The target is a colicin D immunity protein domain-containing protein from Aneurinibacillus, and the sequence shown may be one domain of it: MNEEMKKLIQKYLNNEIDIESFSYDFPSLVYDWKHDDVPEEIVDAVGDISEACCNYEPNDDIRAEDEMYLNEKQVRKITEEKYNLILNLGKK
The starting binder is a nanobody, numbered sequentially along its chain: QVQLQESGGGLVQAGGSLRLSCAASGSIRRIFEMGWYRQAPGKLRELVAAIRNHAKTDYADSVKGRFTISRDNAKNTVYLQMNSLKAEDTAVYYCNAITFRGAYPTDYWGQGTQVTVSS

Predicted structure:
């Protein structure tokens, strides 16, 4: 995970940016990310955050149509859990 | 595993309008973004318009105010309404879809549709 991604996650978790900005910008960073030499566990955790962003759907009626869609609480929870996992893996 | 079928291209006079359509099939639930790119002979392919979930859009400066991208989720189809067409809009227009699996993006492209704007 590069510094740009880390900074964006920190801004979101610290409420400096909202879910609309985060869910739009974070997948764009992952799209450009070169991770051939990154440990697979970190790649998977970053990917989980990106998929949560992609599946974020604020419209209750649309979200009810598919279990894959997530509300903001779910996206925040996944982001927190996976970010903490990435930090712990980086200390090893 | 996404197939894209474009339609709506053709010959039109300057000042005229065209509407391009792109129907997506296959693994469509993993589509993060759909969009239109164009390429004129001897030039690089350039973004025209893109649309993401929640109807967030992005446009090239050269088409802002003239082109509108929209999405019909029921038909899994993205449209490009092109108004006030100019000769410099002449190009092959390609539909694009981007899917994600984890941290692994994949781009899919249509075959292209020719738009020719005559004076």
């Amino acid at each position: 995970m590069n510094e740009e991604m880390k900074k964006l996650i920190q801004k979101y978790l610290n409420n400096e940016i909202d879910i609309e900005s985060f869910s739009y910008d974070f997948p764009s960073l992952v799209y450009d990310w070169k991770h051939d030499d990154v440990p697979e566990e970190i790649v998977d955790a970053v990917g989980d955050i990106s998929e949560a962003c992609c599946n974020y759907e604020p419209n209750d009626d649309i979200r009810a149509e598919d279990e894959m869609y997530l509300n903001e609480k779910q996206v925040r929870k996944i982001t927190e859990e996976k970010y903490n996992l990435i930090l712990n893996l980086g200390k090893k | 595993q996404v197939q894209l079928q474009e339609s709506g291209g053709g010959l039109v006079q300057a000042g005229g309008s065209l509407r391009l359509s792109c129907a997506a099939s296959g693994s469509i639930r993993r589509i993060f973004e759909m969009g239109w790119y164009r390429q004129a002979p001897g030039k690089l392919r350039e973004l025209v318009a893109a649309i993401r979930n929640h109807a967030k859009t992005d446009y090239a400066d050269s088409v802002k105010g003239r082109f509108t991208i929209s999405r019909d989720n029921a038909k899994n189809t993205v449209y490009l309404q092109m108004n006030s067409l100019k000769a410099e809009d002449t190009a092959v227009y390609y539909c694009n879809a981007i899917t994600f699996r984890g941290a692994y993006p994949t781009d899919y492209w249509g075959q292209g549709t020719q738009v020719t704007v005559s004076s």
The structures here, and every effect on binding, were computed by scoring interfaces in a structure prediction model; nothing was measured.

## Step 1: F32L + D107N

The first step changed two residues of the binder at once. F32, in CDR1, packed against P27 and C54 of the target. D107, near the end of CDR3, hydrogen-bonded to the target's Y31 and packed on its ring. F32L swapped an aromatic ring for a smaller aliphatic side chain, and D107N removed a negative charge while keeping a similar size.

Together, the mutations were predicted to weaken binding, so the parent remained the starting design. Neither L32 nor N107 kept a steady contact with the target, and the binder shifted in its modelled pose. The CDR1 residue R29 lost its salt bridge with target D66 and its packing on M68, and N53 in CDR2 lost its hydrogen bond to the backbone of C54. Leucine offers less surface than phenylalanine, which may have loosened CDR1, but the two mutations were not separated here, so the blame can't be divided.

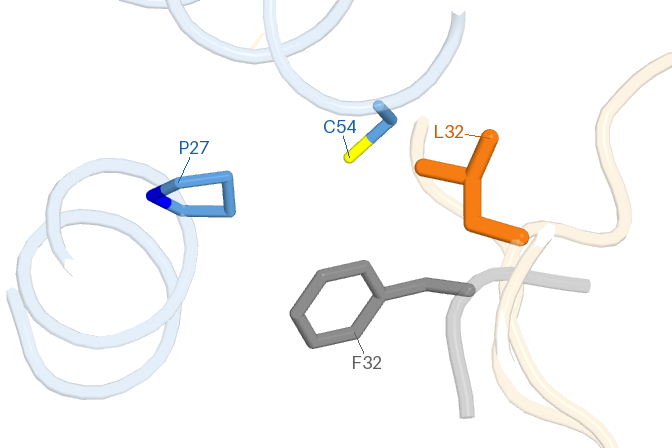
F32L in close-up, with the old side chain in gray, the new one in orange, and the target's P27 and C54 in blue. Only one of the repeated predictions is pictured each time, with dashes for its possible hydrogen bonds; only those that persist from model to model count as bonds in the text.

## Step 2: I98L

The next mutation was a gentle one. I98 sits early in the binder's CDR3 and packed on Y31 of the target. Leucine has the same number of carbons and is just as greasy; only the branching differs.

Predicted binding was reduced nonetheless, and the parent stayed unchanged. L98 still packed on Y31, so the local contact survived in kind. The recorded loss lay elsewhere: H54, in CDR2, no longer hydrogen-bonded to the backbone of target Y56. The different branching may have fitted less well against Y31, but the contacts don't show how that would reach H54.

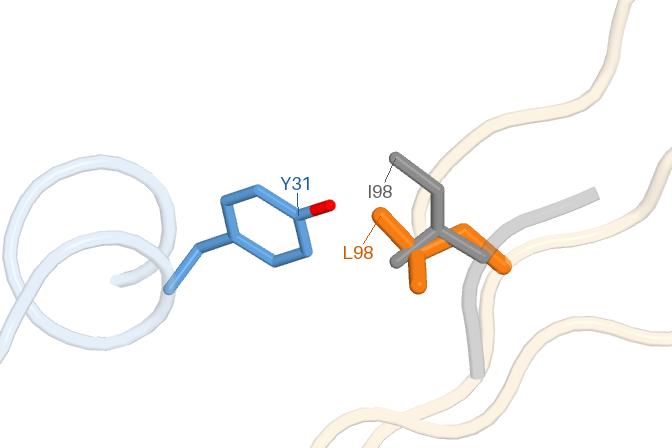
I98L in close-up, beside the target's Y31.

## Step 3: N53I

This step moved to CDR2. The side chain of N53 hydrogen-bonded to the backbone of C54 on the target. Isoleucine can't make that bond: N53I exchanged a polar side chain for a purely hydrophobic one.

The mutation was predicted to strengthen binding, and N53I was carried forward into the new parent. I53 itself made only marginal contact with C54. The larger change was in CDR1, where the binder's R30 now hydrogen-bonded to the backbones of C54 and Y56 and packed on E57. R29, meanwhile, gave up its salt bridge with D66 and its packing on M68. The likely reading is that the new R30 contacts outweighed what N53 and R29 had lost, with R30's positive charge well suited to sit near the acidic E57.

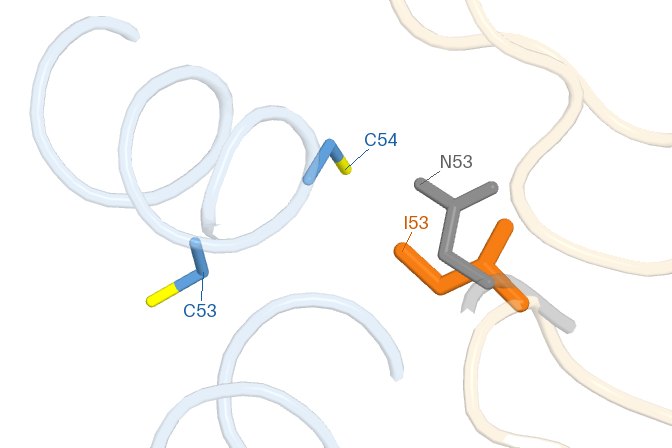
N53I in close-up, with the target's C53 and C54.

## Step 4: H54I

With I53 in place, the neighbouring residue was changed. H54, also in CDR2, packed on the target's Y56 in this parent. H54I replaced a polar, aromatic side chain with an aliphatic one.

The modelled interface deteriorated sharply, and H54 was retained. I54 packed on Y24 of the target instead of Y56. R29 recovered its salt bridge with D66 and its packing on M68, while R30 lost its hydrogen bond to the backbone of C54 and both its packing and its salt bridge with E57. Isoleucine has neither histidine's ring nor its polar nitrogens, which probably made it a poor partner for Y56. The regained R29 contacts evidently didn't make up the difference.

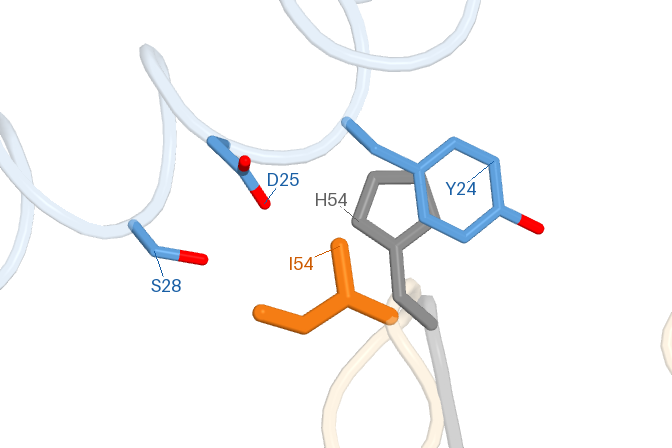
H54I in close-up near the target's Y24, D25 and S28, with the old binder laid onto the new pose.

## Step 5: H54I + A55G

The same H54I mutation came back, now joined by A55G at the next position in CDR2. H54 still packed on target Y56 in the parent, whereas A55 had no steady contact with the target. Going from alanine to glycine removed a methyl group, and glycine generally gives a loop more freedom.

This pair was predicted to be strongly harmful, and neither mutation was kept. I54 again packed on Y24, and G55 touched nothing steadily. R30 lost its hydrogen bonds to the backbones of C54 and Y56 and its packing on E57. H54I had already been costly alone, so it probably accounts for much of the damage; what A55G added can't be told from this step.

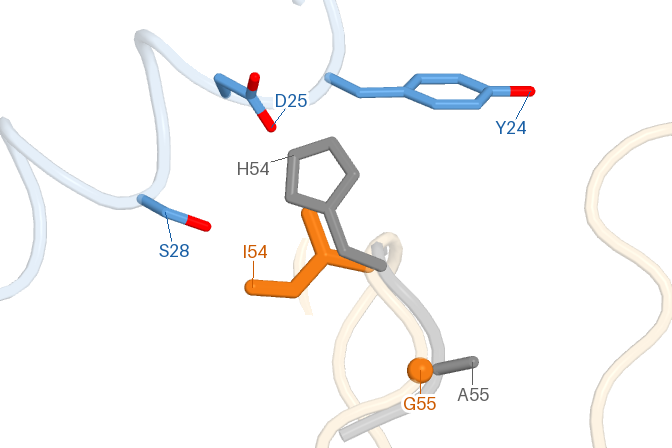
H54I + A55G in close-up near the target's Y24, D25 and S28, with the old binder laid onto the new pose.

## Step 6: K56R

K56 sits toward the end of CDR2, where it packed on Y24 of the target. K56R kept the positive charge but brought in a bulkier, flatter head group.

The variant was predicted to bind worse than the parent, which went forward unchanged. R56 still packed on Y24. The one recorded loss was R30's hydrogen bond to the backbone of target C54, over in CDR1. Since charge was conserved, the arginine's different size and shape may have mattered, but the contacts offer only a thin explanation.

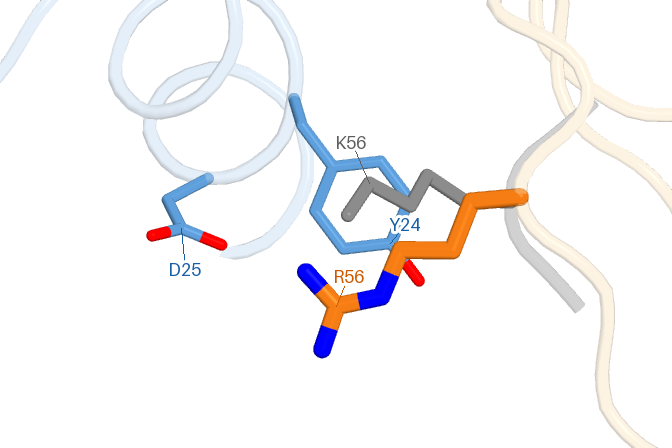
K56R in close-up, with the target's Y24 and D25.

## Step 7: R101S

R101, in the middle of the binder's CDR3, was a peripheral residue: it made only slight contact with E51 of the target. R101S replaced a long, positively charged side chain with a short, neutral one.

Predicted binding was reduced, and R101 stayed in the parent. S101 made the same slight contact with E51, while R30 stopped packing on E57. Losing a positive charge near an acidic residue is a plausible cause. Even a residue with little direct contact, then, was not free to change.

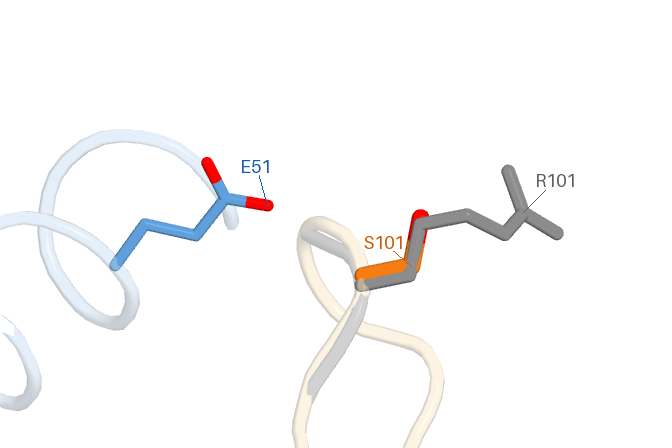
R101S in close-up, next to the target's E51.

## Step 8: I98R + Y104R

Two CDR3 positions were changed together here. I98 packed on the target's Y31, and Y104 packed on H35 and V43. Both became arginine, so one aliphatic and one aromatic side chain gave way to long, charged ones.

The pair was predicted to weaken binding severely, and the parent held its place. The model gave no reliable placement for either arginine, so there are no new contacts to interpret. Putting two positive charges where the binder had relied on hydrophobic packing probably disturbed the interface, though this step alone can't say which mutation hurt more.

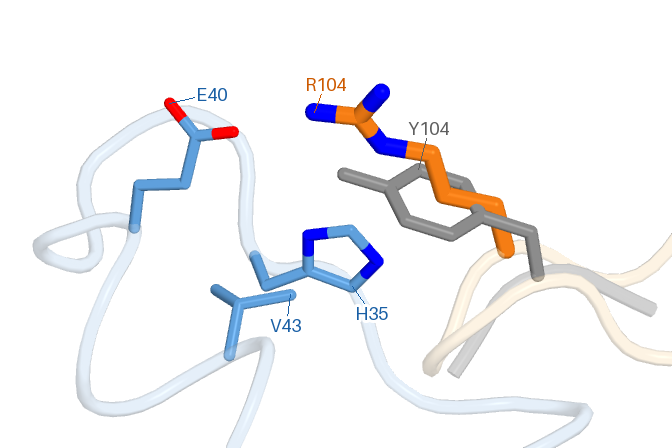
Y104R from the double mutant in close-up, with the target's H35, E40 and V43.

## Step 9: Y104R

Y104R then appeared by itself. As before, the parent's Y104 packed on target H35 and V43 from the later part of CDR3.

On its own, the mutation was still predicted to be strongly harmful, and tyrosine was kept. This time the arginine had a visible partner: R104 formed a salt bridge with the target's E40. Yet H54 moved its packing from Y56 to Y24, and R30 lost its hydrogen bond to the backbone of C54 and its packing on E57. The likely lesson is that one new salt bridge didn't repay the loss of an aromatic ring packed on H35 and V43.

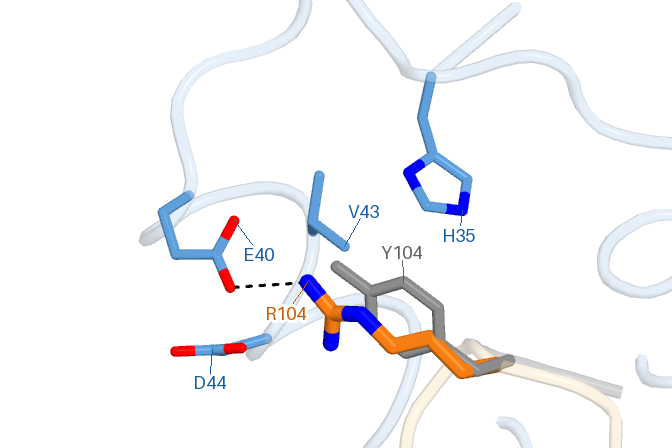
Y104R as a single mutation in close-up, with the target's H35, E40, V43 and D44.

## Step 10: G102N

G102 lies in CDR3 between R101 and A103. Having no side chain, it met the target through its backbone, which hydrogen-bonded to E51. G102N introduced a polar side chain at that spot.

The modelled interface became far worse, and glycine remained in the parent. N102 had no trustworthy placement, so its contacts can't be read. A reasonable inference is that there was little room for a side chain where the backbone came this close to the target.

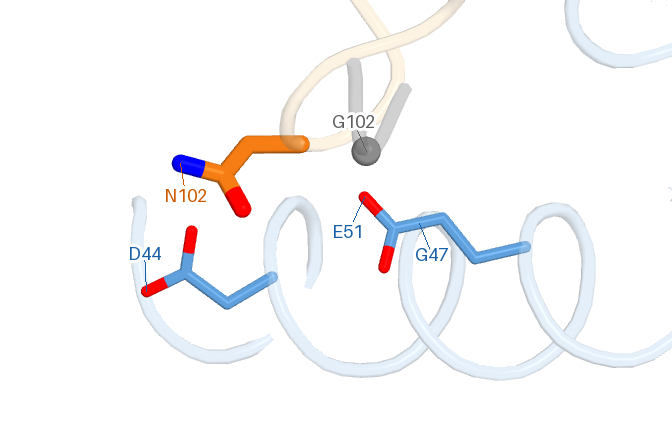
G102N in close-up, with the target's D44, G47 and E51.

## Step 11: A103E

The adjacent CDR3 residue, A103, was small but busy. Its methyl group packed on W33 and H35 of the target, and its backbone hydrogen-bonded to H35. A103E put a longer, negatively charged side chain there.

Predicted binding fell heavily, and alanine was kept. The model could not place E103 with confidence. Glutamate is both larger than alanine and charged, and either property could plausibly have upset a small contact against W33; this mutation doesn't tell the two apart.

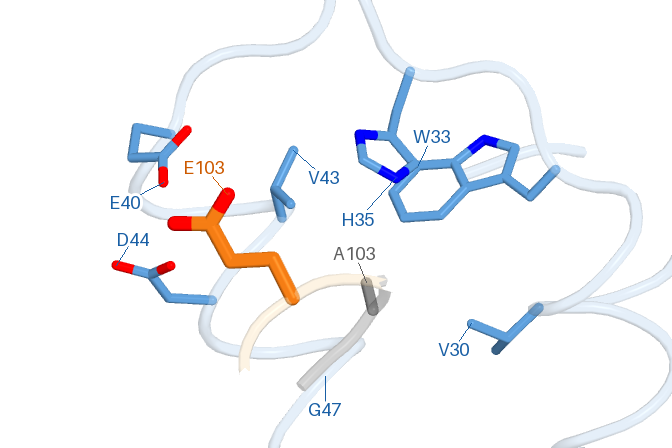
A103E in close-up, with the variant laid onto the earlier design's pose and the target's V30, W33, H35, E40, V43, D44 and G47 drawn.

## Step 12: R52P + K56R

Back in CDR2, R52 made several contacts with the target: hydrogen bonds to the backbone of Y24 and to S28, and packing on Y24. K56 packed on Y24 as well. R52P traded a long, charged side chain for a compact, rigid one, and K56R returned, this time in company.

The pair was predicted to be helpful, and both mutations joined N53I in the new parent. P52 packed on Y24, and so did A55, which was a new contact. R56 had no steady contact, and R30 lost its hydrogen bond to the backbone of C54. Proline's compact ring may have suited the face of Y24 and let the loop settle closer. K56R had been unfavourable alone in the previous parent, so R52P is the likelier source of the gain, but it was never tested by itself and the two may depend on each other.

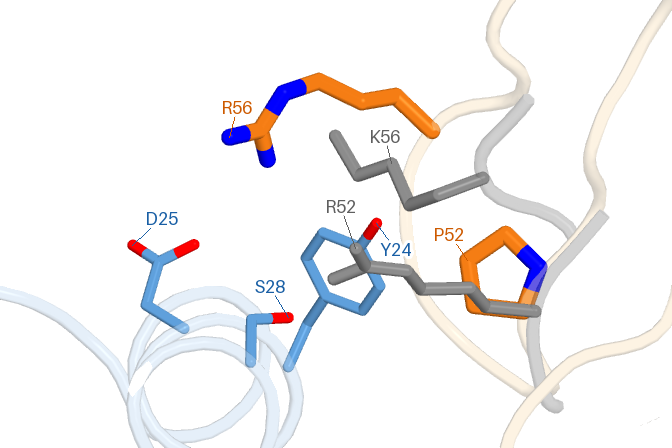
R52P + K56R in close-up, with the target's Y24, D25 and S28.

## Step 13: R30D + A103L

R30, in CDR1, was by now well connected: it hydrogen-bonded to the backbone of target Y56, packed on E57 and Y69, and formed a salt bridge with E57. R30D reversed its charge. A103 still packed on W33 and H35, with its backbone hydrogen-bonded to H35, and A103L enlarged it.

The double mutant was predicted to bind much worse, and the parent kept R30 and A103. D30 had no steady contact, and L103 packed on V43 and G47 instead. The pose shifted: R29 took over the salt bridge with E57 and the hydrogen bond to the backbone of Y56, F32 exchanged Y24 and C54 for S28, and P52 came away from Y24. A negative charge near E57 would be expected to repel, and leucine's bulk may have displaced the A103 contact, but the effects were not separated.

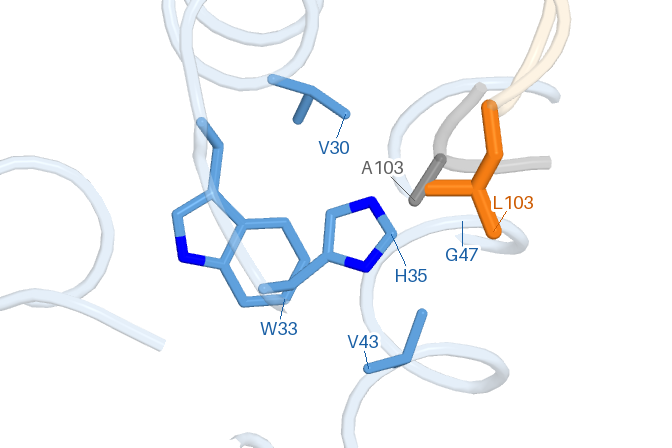
A103L from the double mutant in close-up, with the target's V30, W33, H35, V43 and G47.

## Step 14: F100I + G102E

F100, in CDR3, had the widest hydrophobic contact in the parent, packing on P27, V30, Y31 and C54 of the target. G102's backbone still hydrogen-bonded to E51. F100I removed an aromatic ring, and G102E added an acidic side chain.

This combination was predicted to be badly damaging, and neither mutation was carried forward. Neither new residue received a dependable placement. Glutamate at 102 would bring a negative charge toward the target's own E51, a likely source of repulsion, while isoleucine covers less surface than phenylalanine. How much each contributed remains open.

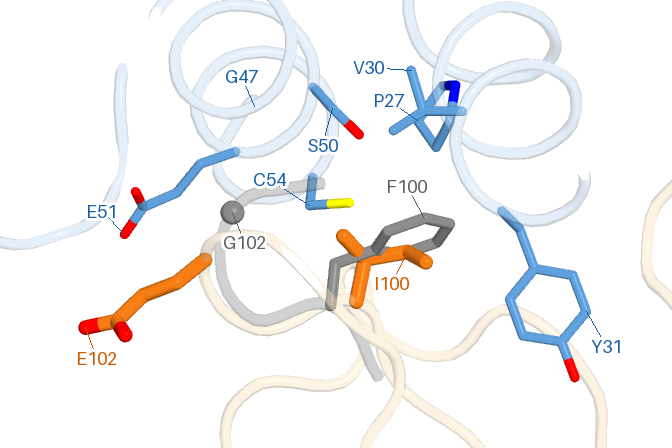
F100I + G102E in close-up, with the target's P27, V30, Y31, G47, S50, E51 and C54.

## Step 15: H54I

H54I was tested again, now in the parent carrying P52, I53 and R56. Here H54 had a fuller role than before: it hydrogen-bonded to the backbone of target Y56 and packed on Y56 and P58.

The mutation was again predicted to weaken binding by a wide margin, and histidine stayed. I54 had no reliable placement this time. Isoleucine can't supply the side-chain hydrogen bond, which probably explains part of the loss. The same verdict in two different parents makes the case for H54 firmer.

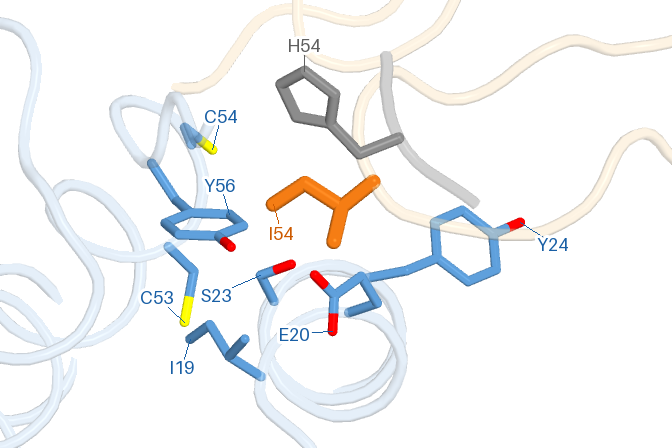
H54I in close-up, with the variant laid onto the earlier design's pose and the target's I19, E20, S23, Y24, C53, C54 and Y56 drawn.

## Step 16: I98Q

I98 was still packed on the target's Y31. I98Q kept a side chain of moderate length but ended it in a polar amide.

The modelled interface deteriorated greatly, and I98 was retained. Q98 could not be placed with confidence. Glutamine would have to give up some of its contact with water to pack on Y31, a cost that isoleucine doesn't pay, and this may be why it fared worse than leucine had against its own parent.

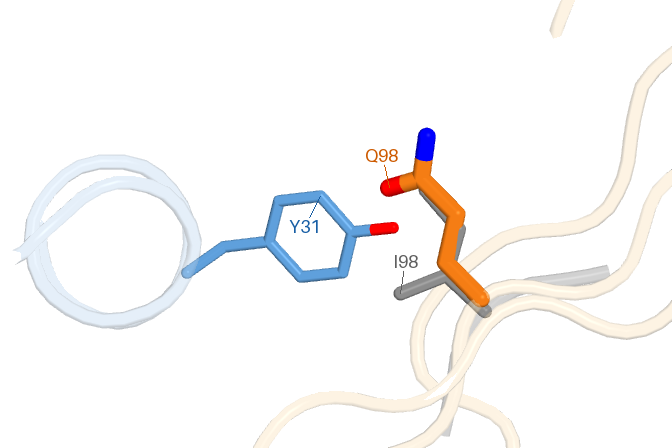
I98Q in close-up, beside the target's Y31.

## Step 17: H54I + R101S

Two earlier mutations were now combined. H54 hydrogen-bonded to the backbone of target Y56 and packed on Y56 and P58; R101 made slight contact with E51.

Predicted binding was again much reduced, and the parent was unchanged. Neither I54 nor S101 had a settled position in the model. Each mutation had been unfavourable alone, H54I heavily so, and this result is consistent with the loss of histidine dominating. There was no sign that one mutation rescued the other.

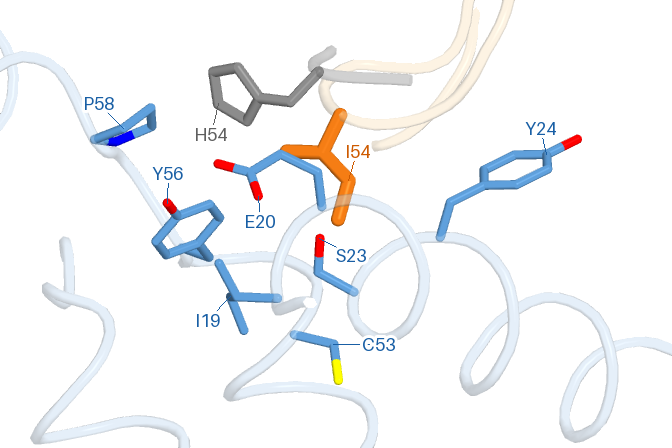
H54I from the double mutant in close-up, with the variant laid onto the earlier design's pose and the target's I19, E20, S23, Y24, C53, Y56 and P58 drawn.

## Step 18: G102K

G102 still offered its backbone to E51 through a hydrogen bond. G102K placed a long, positively charged side chain there, facing a target surface that includes the acidic residues D48 and E51.

The mutation was predicted to be severely harmful, and glycine was kept. K102 did find partners, packing on G47 and D48 and forming a salt bridge with D48. But the backbone hydrogen bond to E51 was gone, and R30 swapped its salt bridge with E57 for one with E51, losing its hydrogen bond to the backbone of Y56 and its packing on Y69. R29 gained packing on M68. The lysine's size probably forced this rearrangement, and its favourable charge was not enough to pay for it.

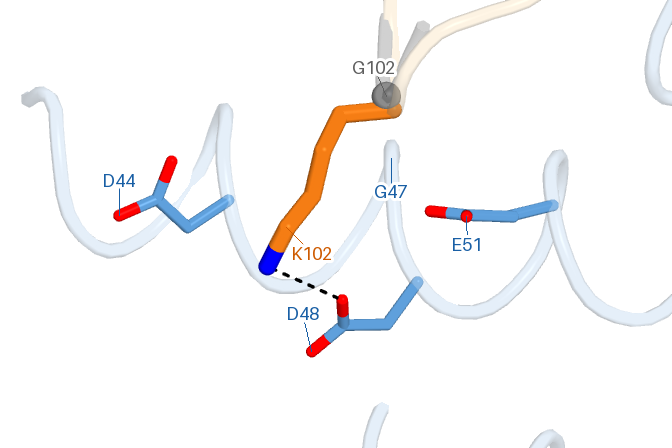
G102K in close-up, with the target's D44, G47, D48 and E51.

## The final design

The best design overall was the parent from step 12, carrying R52P, N53I and K56R. It was predicted to bind far better than the start, though its modelled interface was only moderately confident: QVQLQESGGGLVQAGGSLRLSCAASGSIRRIFEMGWYRQAPGKLRELVAAIPIHARTDYADSVKGRFTISRDNAKNTVYLQMNSLKAEDTAVYYCNAITFRGAYPTDYWGQGTQVTVSS

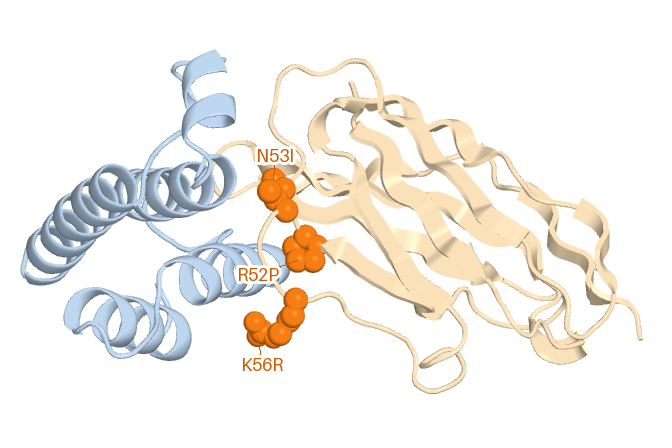
The whole final complex, with the target in pale blue, the binder in pale orange, and the side chains that differ from the start as orange spheres.

## What this target wants from a binder

The predictions favor a hydrophobic CDR3 against the target's helices. Position 98 wants isoleucine on Y31: leucine cost something, and glutamine cost much more. Position 104 wants tyrosine on H35 and V43, and arginine failed there even with a salt bridge to E40. F100 makes broad hydrophobic contact and looks worth keeping, although its only replacement came together with G102E.

Between them, small residues are favored. Glycine at 102 brings its backbone to E51, and asparagine and lysine were each strongly unfavourable there, as was glutamate in a pair. At 103, alanine fits beside W33 and H35; glutamate was poor alone, and leucine was poor in company with R30D.

In CDR2, histidine at 54 is the clearest requirement, serving Y56 and P58, and isoleucine failed in both parents. Isoleucine at 53 was favored over asparagine. Proline at 52 with arginine at 56 was favored as a pair, but that arginine was unfavourable without the proline.

Around the acidic E51 and E57, positive charge appears useful: R101S was unfavourable, and R30D was too, though only alongside A103L. F32 and D107 also look worth preserving, with the caveat that they were changed only together.

Above all, the predictions advise against buying a new salt bridge with a contact that already fits. Both R104 and K102 gained one, and both designs were predicted to be much worse.